A nanobody against a bacterial HigA antidote protein

The surface we are looking at combines an N-terminal loop with an adjoining helical stretch, where oily side chains lie among charged ones, and a histidine from a later helix. It belongs to a HigA family addiction module antidote protein. All structures and binding effects here are computational estimates, which experiments would have to confirm.

The target sequence is: MKMYNPPHPGEIIKGLWLDPMDITVTEAADAMGISRKTLSKIINGKGRVTPQIAVRLSITLGSSPESWLGHQAAWDLWQLEHNRPRINATPLAVSY

The starting nanobody is: EVQLVESGGGLVQAGGSLRLSCVASGIDVSLYMMAWYRQPPGNERDWVATIFDDITQYADSVKGRFTVSRDNAKNTLYLQMNSLEPEDTATYYCWDNRLKIWGQGTLVTVSS

Backbone model:
């Protein structure tokens, strides 16, 4: 069975745009109109792609805001399922 | 144990075409950022193309001539190379960006 571990959006930014095109975090942050610190956190998997960040990414790099948010959601769900041994929630299946 | 195995290289005349294959095992190529790099004789490895999800990116030197794609059923990454020039002569490598692993390479020689 193959293991699925989706990349954090920051890994996608770095692997598809920054590294192959020799673009610095500073240049990308400037183009996005955000601080280098904010983008660096996202690149290092410490920050999140919010809806506004997703729009800025779609303008500066490409793809769509929905695609960027989808990658963030996939990563979040993977972390929750694989880094939390138990979730205390039950189906709402009691008598109506 | 992840392995990447390139094939499809060979000798081709300028203006010709080749399709390279990279067969992966131990990973699903549809789920990871995969790339092609090339190393011309006596030079460093240069980025050629990257694919992830439905996004492809190309080096300027190959745009319009090369196409990266994948076949998920065969777990295989492809590089279609058209309008080949002698400057495209290199060993071509498949690369997994997540695991930082290379294939063994396949040699492409473009004669004038």
């Amino acid at each position: 069975m193959k293991m699925y571990n989706p990349p954090h959006p920051g890994e996608i930014i770095k692997g598809l745009w920054l590294d192959p095109m020799d673009i610095t975090v500073t240049e990308a942050a400037d183009a996005m109109g955000i601080s280098r610190k904010t983008l660096s956190k996202i690149i290092n998997g410490k920050g999140r792609v919010t809806p506004q960040i997703a729009v800025r990414l779609s303008i500066t790099l490409g793809s769509s805001p929905e695609s960027w948010l989808g990658h963030q959601a996939a990563w979040d769900l993977w972390q929750l399922e694989h880094n939390r041994p138990r979730i205390n929630a039950t189906p709402l299946a009691v008598s109506y | 144990e992840v392995q990447l195995v390139e094939s499809g290289g060979g000798l081709v005349q300028a203006g010709g075409s080749l399709r390279l294959s990279c067969v992966a095992s131990g990973i699903d190529v549809s789920l990871y950022m995969m790339a092609w790099y090339r190393q011309p004789p006596g030079n460093e490895r240069d980025w050629v193309a990257t694919i992830f999800d439905d996004i492809t990116q190309y080096a300027d030197s190959v745009k319009g001539r090369f196409t990266v794609s994948r076949d998920n059923a065969k777990n295989t990454l492809y590089l279609q190379m058209n309008s080949l020039e002698p400057e495209d002569t290199a060993t071509y490598y498949c690369w997994d960006n997540r695991l930082k692993i290379w294939g063994q390479g396949t040699l492409v020689t473009v004669s004038s």

Numbering runs sequentially along each chain, without an antibody scheme. Substitutions are always in the nanobody, and each candidate is built from, and compared with, the current lead.

We begin with alanine in place of Ile27, asparagine in place of Ile55 and threonine in place of Asn97. Ile27 has no lasting contact, Ile55 in CDR2 rests on the target's Leu16 and Trp17, and Asn97 in CDR3 grazes Glu11 and Gly15. This candidate is expected to be a much weaker binder, and it cannot be docked reliably. A polar amide may suit that oily patch poorly, though any of the substitutions could be responsible.

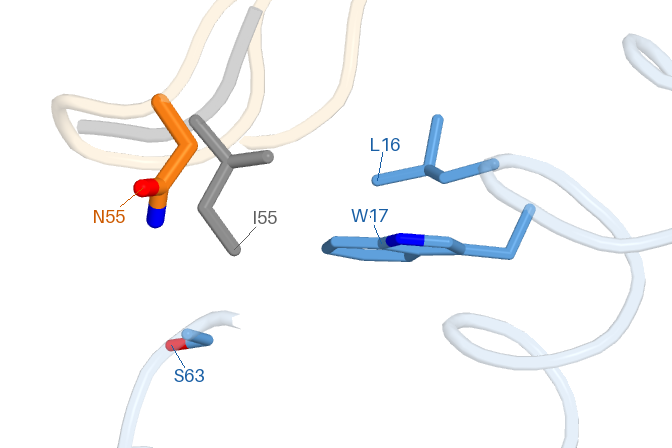
Asparagine in place of Ile55 near target Leu16, Trp17 and Ser63, with the old side chain gray, the new one orange and the target blue. Throughout, dashed lines are the polar contacts of just the one model drawn; the text goes by what most predictions agree on, which may be fewer bonds.

Next come isoleucine in place of Met33 and glycine in place of Arg98. Met33 in CDR1 covers the target's Glu11, Ile12, Gly15 and Leu16. Arg98 forms a salt bridge with Glu11 and hydrogen bonds to the backbone of Asn5 and Pro6. The pair comes out behind in the prediction, with an uncertain placement. Glycine cannot supply arginine's polar contacts, which makes it the likelier cause.

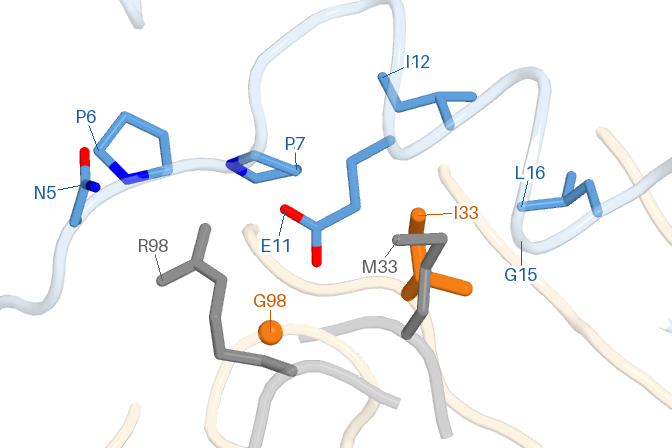
Isoleucine in place of Met33 and glycine in place of Arg98, with target Asn5, Pro6, Glu11 and Leu16.

Now consider serine in place of Tyr32, a CDR1 residue that only brushes the target's Asn5. The result is a better predicted binder, and it becomes the current lead. Serine makes no lasting contact, while the nanobody's Gln57 gains target Leu16 and Met33 loses Glu11. These shifts do not readily explain the improvement.

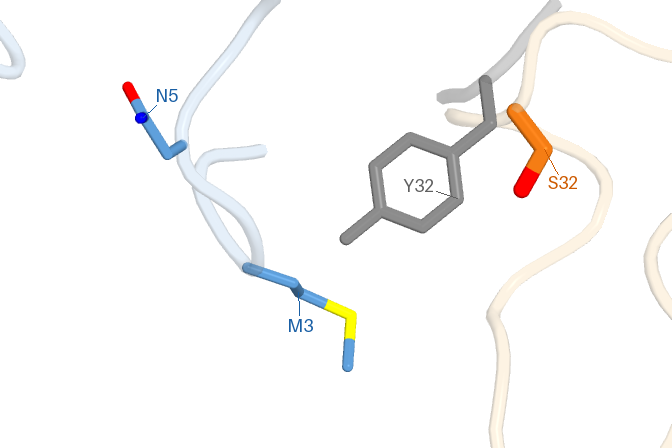
Serine in place of Tyr32, near target Met3 and Asn5.

Another candidate has tyrosine in place of both Leu31 and Phe52, and phenylalanine in place of Asn97. Leu31 skims the target's Met3 and Tyr4, Phe52 sits against Pro7, Ile12, Leu16 and His71, and Asn97 grazes Gly15. We expect a weaker binder from this combination. Tyr31 meets Tyr4 and Phe97 meets Lys14 and Gly15, but Tyr52 loses His71 and Gln57 loses Met21. Those losses may outweigh the gains.

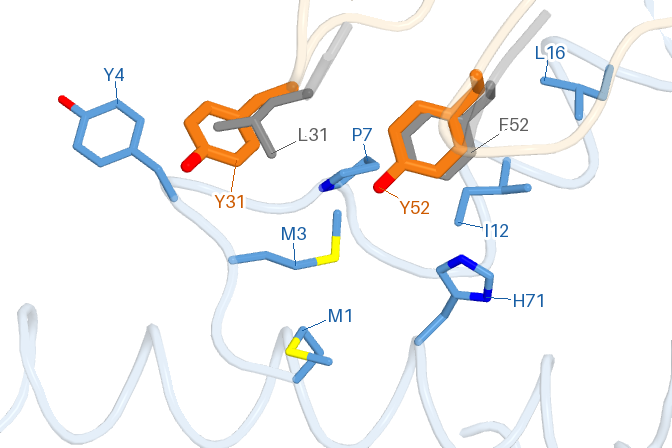
Tyrosine in place of Phe52 and Leu31, with target Tyr4, Pro7, Ile12, Leu16 and His71.

Suppose we put arginine in place of Leu31, again with phenylalanine in place of Asn97. Both old residues touch the target lightly, at Met3 and Tyr4 and at Gly15 respectively. This is a poorer predicted binder. Arg31 merely skims Met1, Lys2 and Tyr4, Phe97 lies on Gly15, and Arg98 adds contact with Asn5. A positive charge near Lys2 may be unwelcome, although Phe97, shared with the previous candidate, is also suspect.

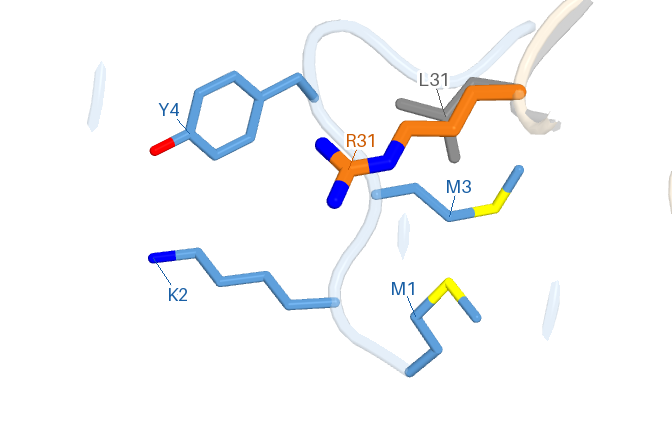
Arginine in place of Leu31, beside target Met1, Lys2, Met3 and Tyr4.

Take phenylalanine in place of Gly26, a CDR1 position with no stable target contact. Predicted binding is about the same, and we keep the glycine. The ring finds no partner either, so it presumably has little to contribute.

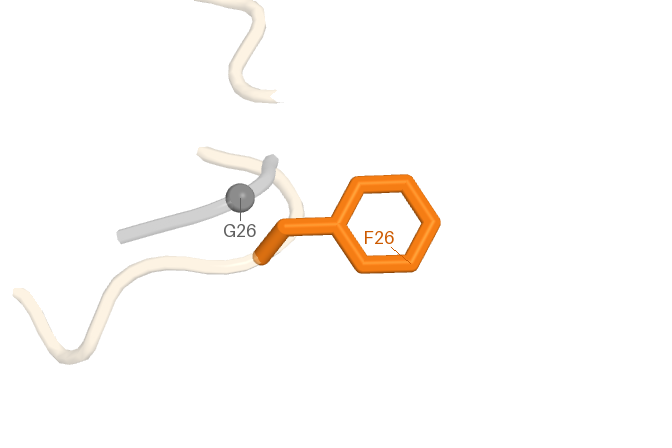
Phenylalanine in place of Gly26, with no target residue close enough to draw.

What about valine in place of Thr50, which leans on the target's Leu16 from CDR2? The prediction comes out level, and threonine stays. Valine keeps that contact, though Gln57 loses its own with Leu16. The two side chains are similar in shape, so the hydroxyl appears dispensable.

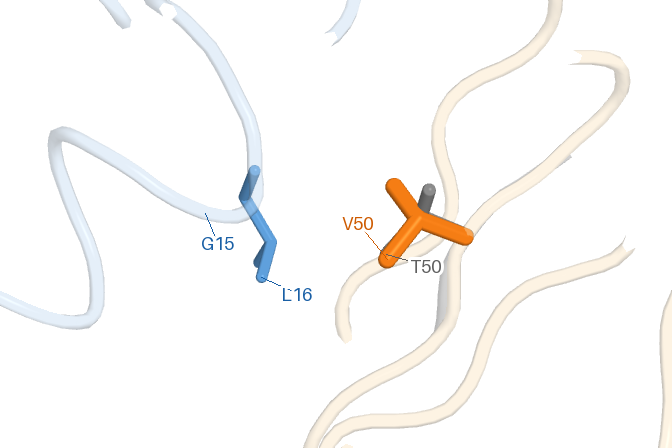
Valine in place of Thr50, next to target Gly15 and Leu16.

Then we try isoleucine in place of that same Thr50 over Leu16, with serine in place of Asp28, which has no regular target contact. This candidate falls far behind in the prediction. Ile50 reaches Pro20 as well as Leu16, and Met33 regains Glu11, but framework Trp47 loses the target's Met21. The extra bulk may disturb the fit. Ser28 makes no lasting contact, yet it could alter CDR1.

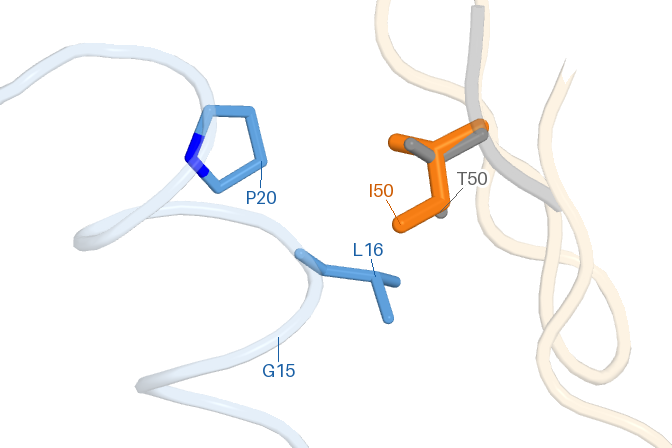
Isoleucine in place of Thr50, with target Gly15, Leu16 and Pro20.

Now we put tryptophan in place of both Leu31 and Asn97, and isoleucine in place of Met33. Leu31 brushes the target's Met3 and Tyr4, Asn97 brushes Gly15, and Met33 covers Ile12, Gly15 and Leu16. The candidate is expected to be a stronger binder, and all three substitutions enter the current lead. Trp31 spreads over Met3, Tyr4 and Pro6, and Ile33 meets Glu11, Gly15 and Leu16. Trp97 lies along Glu11, Lys14 and Gly15 and hydrogen bonds to Asp19, while Arg98 keeps its salt bridge with less packing against Glu11. Broad rings plausibly turn glancing contacts into substantial ones, and tryptophan has a ring NH that phenylalanine lacks. The credit nevertheless belongs to the group.

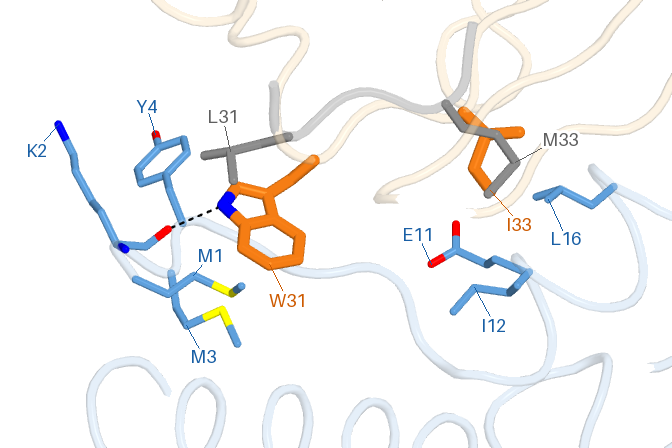
Isoleucine in place of Met33 and tryptophan in place of Leu31, with target Met3, Tyr4, Glu11, Ile12 and Leu16.

With leucine in place of Ile55, we return to the residue against the target's Leu16 and Trp17. The expected binding hardly changes, so isoleucine remains. Leucine keeps Leu16 and gives up Trp17, suggesting some latitude in the shape of this hydrophobic side chain.

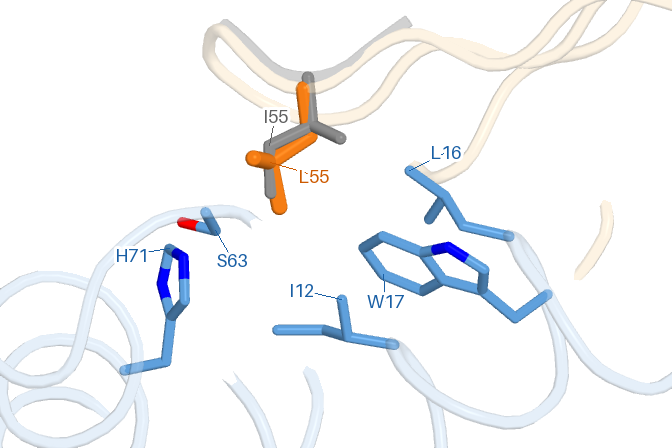
Leucine in place of Ile55, near target Leu16 and Trp17.

Next is glutamate in place of Ser30, with tyrosine in place of Phe52. Ser30 has no persistent contact, and Phe52 touches the target's Pro7, Ile12, Leu16 and His71. This pair comes out ahead in the prediction and becomes the current lead. Glu30 reaches Met1, and Tyr52 keeps His71 this time while releasing Leu16. Ile33 gains Ile12, and Arg98 loses Pro7. An acid may suit the positively charged N-terminus, though no salt bridge appears. Since Tyr52 also featured in a poorer candidate, its value may depend on its neighbors.

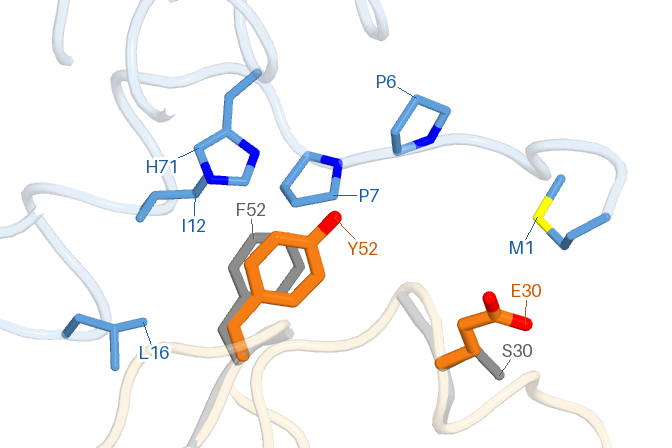
Tyrosine in place of Phe52 and glutamate in place of Ser30, with target Met1, Pro7, Ile12 and His71.

Consider threonine in place of Asp28, valine in place of Asp53 and proline in place of Arg98. Asp28 now grazes the target's Tyr4, Asp53 touches His71, and Arg98 holds Glu11 and the Asn5 backbone. Here we get a far poorer predicted binder, with no dependable binding geometry. Proline removes the salt bridge and constrains CDR3, a plausible cause, though losing either aspartate may contribute.

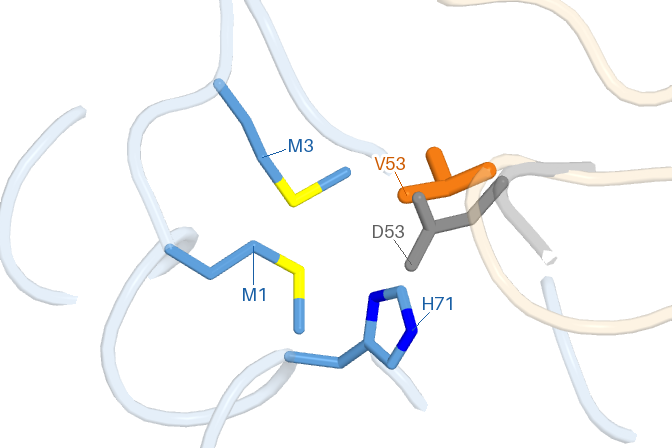
Valine in place of Asp53, with target Met1, Met3 and His71.

Another combination is arginine in place of Glu30, leucine in place of Ile33 and histidine in place of Tyr52. On the target, Glu30 touches Met1, Ile33 spans Glu11, Ile12, Gly15 and Leu16, and Tyr52 meets Pro7, Ile12 and His71. A much weaker binder is expected. Arg30 leaves Met1, Leu33 retains only Leu16, and His52 loses Pro7. Despite new contacts for Ile55 and Arg98, the nanobody's Trp31, Trp47 and Trp97 each lose ground, suggesting a loosened fit overall.

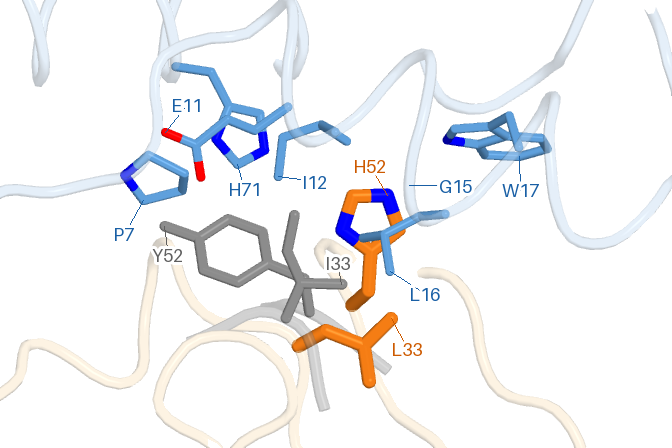
Histidine in place of Tyr52 and leucine in place of Ile33, with target Pro7, Glu11, Ile12, Leu16 and His71.

Now take phenylalanine in place of Asp28, which skims the target's Tyr4, and tryptophan in place of Gln57, which lies across Leu16, Trp17 and Met21. The prediction puts this candidate far behind. Phe28 reaches Met1, and the nanobody's Asp53 and Asp54 gain hydrogen bonds to His71 and Ser63. However, Trp57 keeps only Met21, and Ile55 loses Trp17. Uncovering that hydrophobic patch may cost more than the new bonds return, though losing Asp28 could also matter.

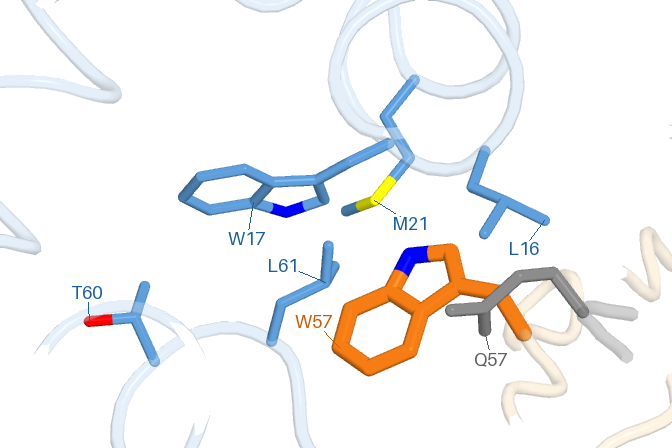
Tryptophan in place of Gln57, beside target Leu16, Trp17 and Met21.

We also try valine in place of both Ile33 and Trp97. Ile33 covers the target's Glu11, Ile12, Gly15 and Leu16, while Trp97 lies along Glu11, Lys14 and Gly15 and bonds to Asp19. This is a much poorer predicted binder. Val33 trades Glu11 for Pro7, and Arg98 sits closer against Glu11, but Val97 only grazes Gly15. The lost ring and its hydrogen bond are the likelier explanation.

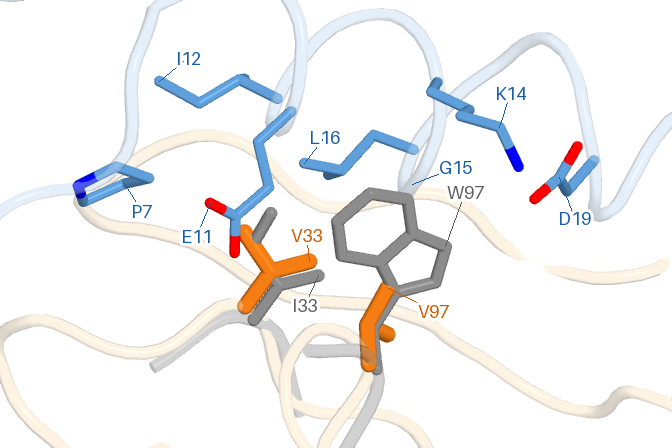
Valine in place of Ile33 and Trp97, with target Glu11, Lys14, Gly15, Leu16 and Asp19.

Then come tyrosine in place of Trp31, phenylalanine in place of Thr50 and tryptophan in place of Arg98. Trp31 covers the target from Met1 through Tyr4 plus Pro6, Thr50 touches Leu16, and Arg98 holds Glu11 and Asn5. The candidate is expected to bind far more weakly, and its position on the target is unresolved. Reduced loop coverage, crowding at position 50 and the missing salt bridge could each contribute.

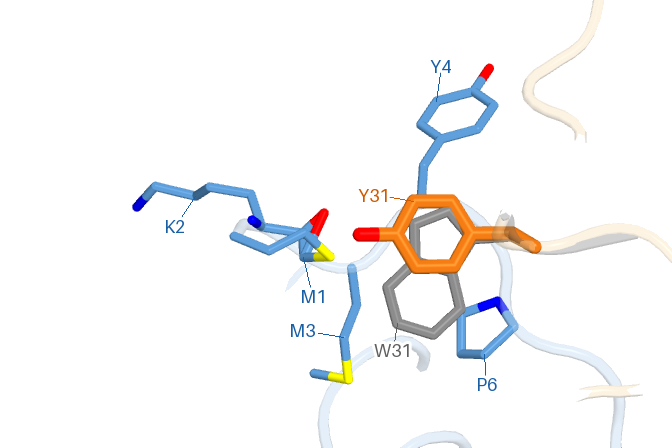
Tyrosine in place of Trp31, laid onto the earlier design's pose beside target Met1, Lys2, Met3, Tyr4 and Pro6.

The best design overall carries Glu30, Trp31, Ser32, Ile33, Tyr52 and Trp97. It is a far better predicted binder than the starting nanobody, with a confidently modelled interface.

Its sequence is: EVQLVESGGGLVQAGGSLRLSCVASGIDVEWSIMAWYRQPPGNERDWVATIYDDITQYADSVKGRFTVSRDNAKNTLYLQMNSLEPEDTATYYCWDWRLKIWGQGTLVTVSS

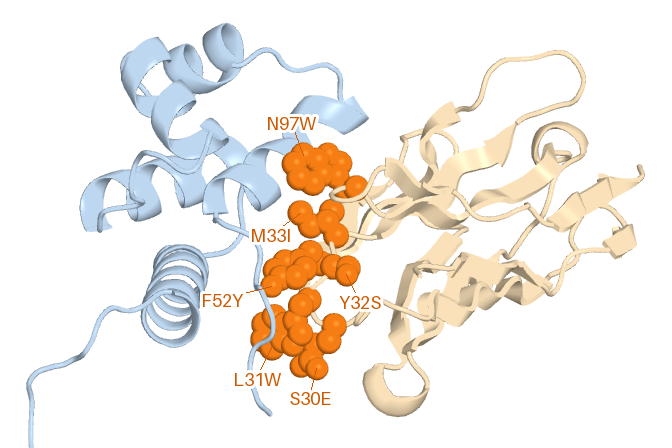
The whole final complex, with the target pale blue, the nanobody pale orange and side chains that differ from the start as orange spheres.

So what does this target want? The predictions favor broad aromatic cover, with the nanobody's Trp31 on the N-terminal loop and Trp97 along the helix, bonded to target Asp19. Between them they favor Ile33 against the helix, an aromatic ring at 52 over Pro7, Ile12 and His71, and Arg98 paired with Glu11. Glutamate at 30 and serine at 32 complete the favored CDR1. The target's patch from Leu16 to Met21 is well served by the nanobody's Trp47, threonine or valine at 50, isoleucine or leucine at 55, and Gln57.

The predictions argue against replacing Arg98 or Asp28, shrinking Trp97, adding bulk at 50 or 57, or putting arginine at 30 or 31. Each of those warnings comes from combined substitutions, so the part played by any single one remains an inference.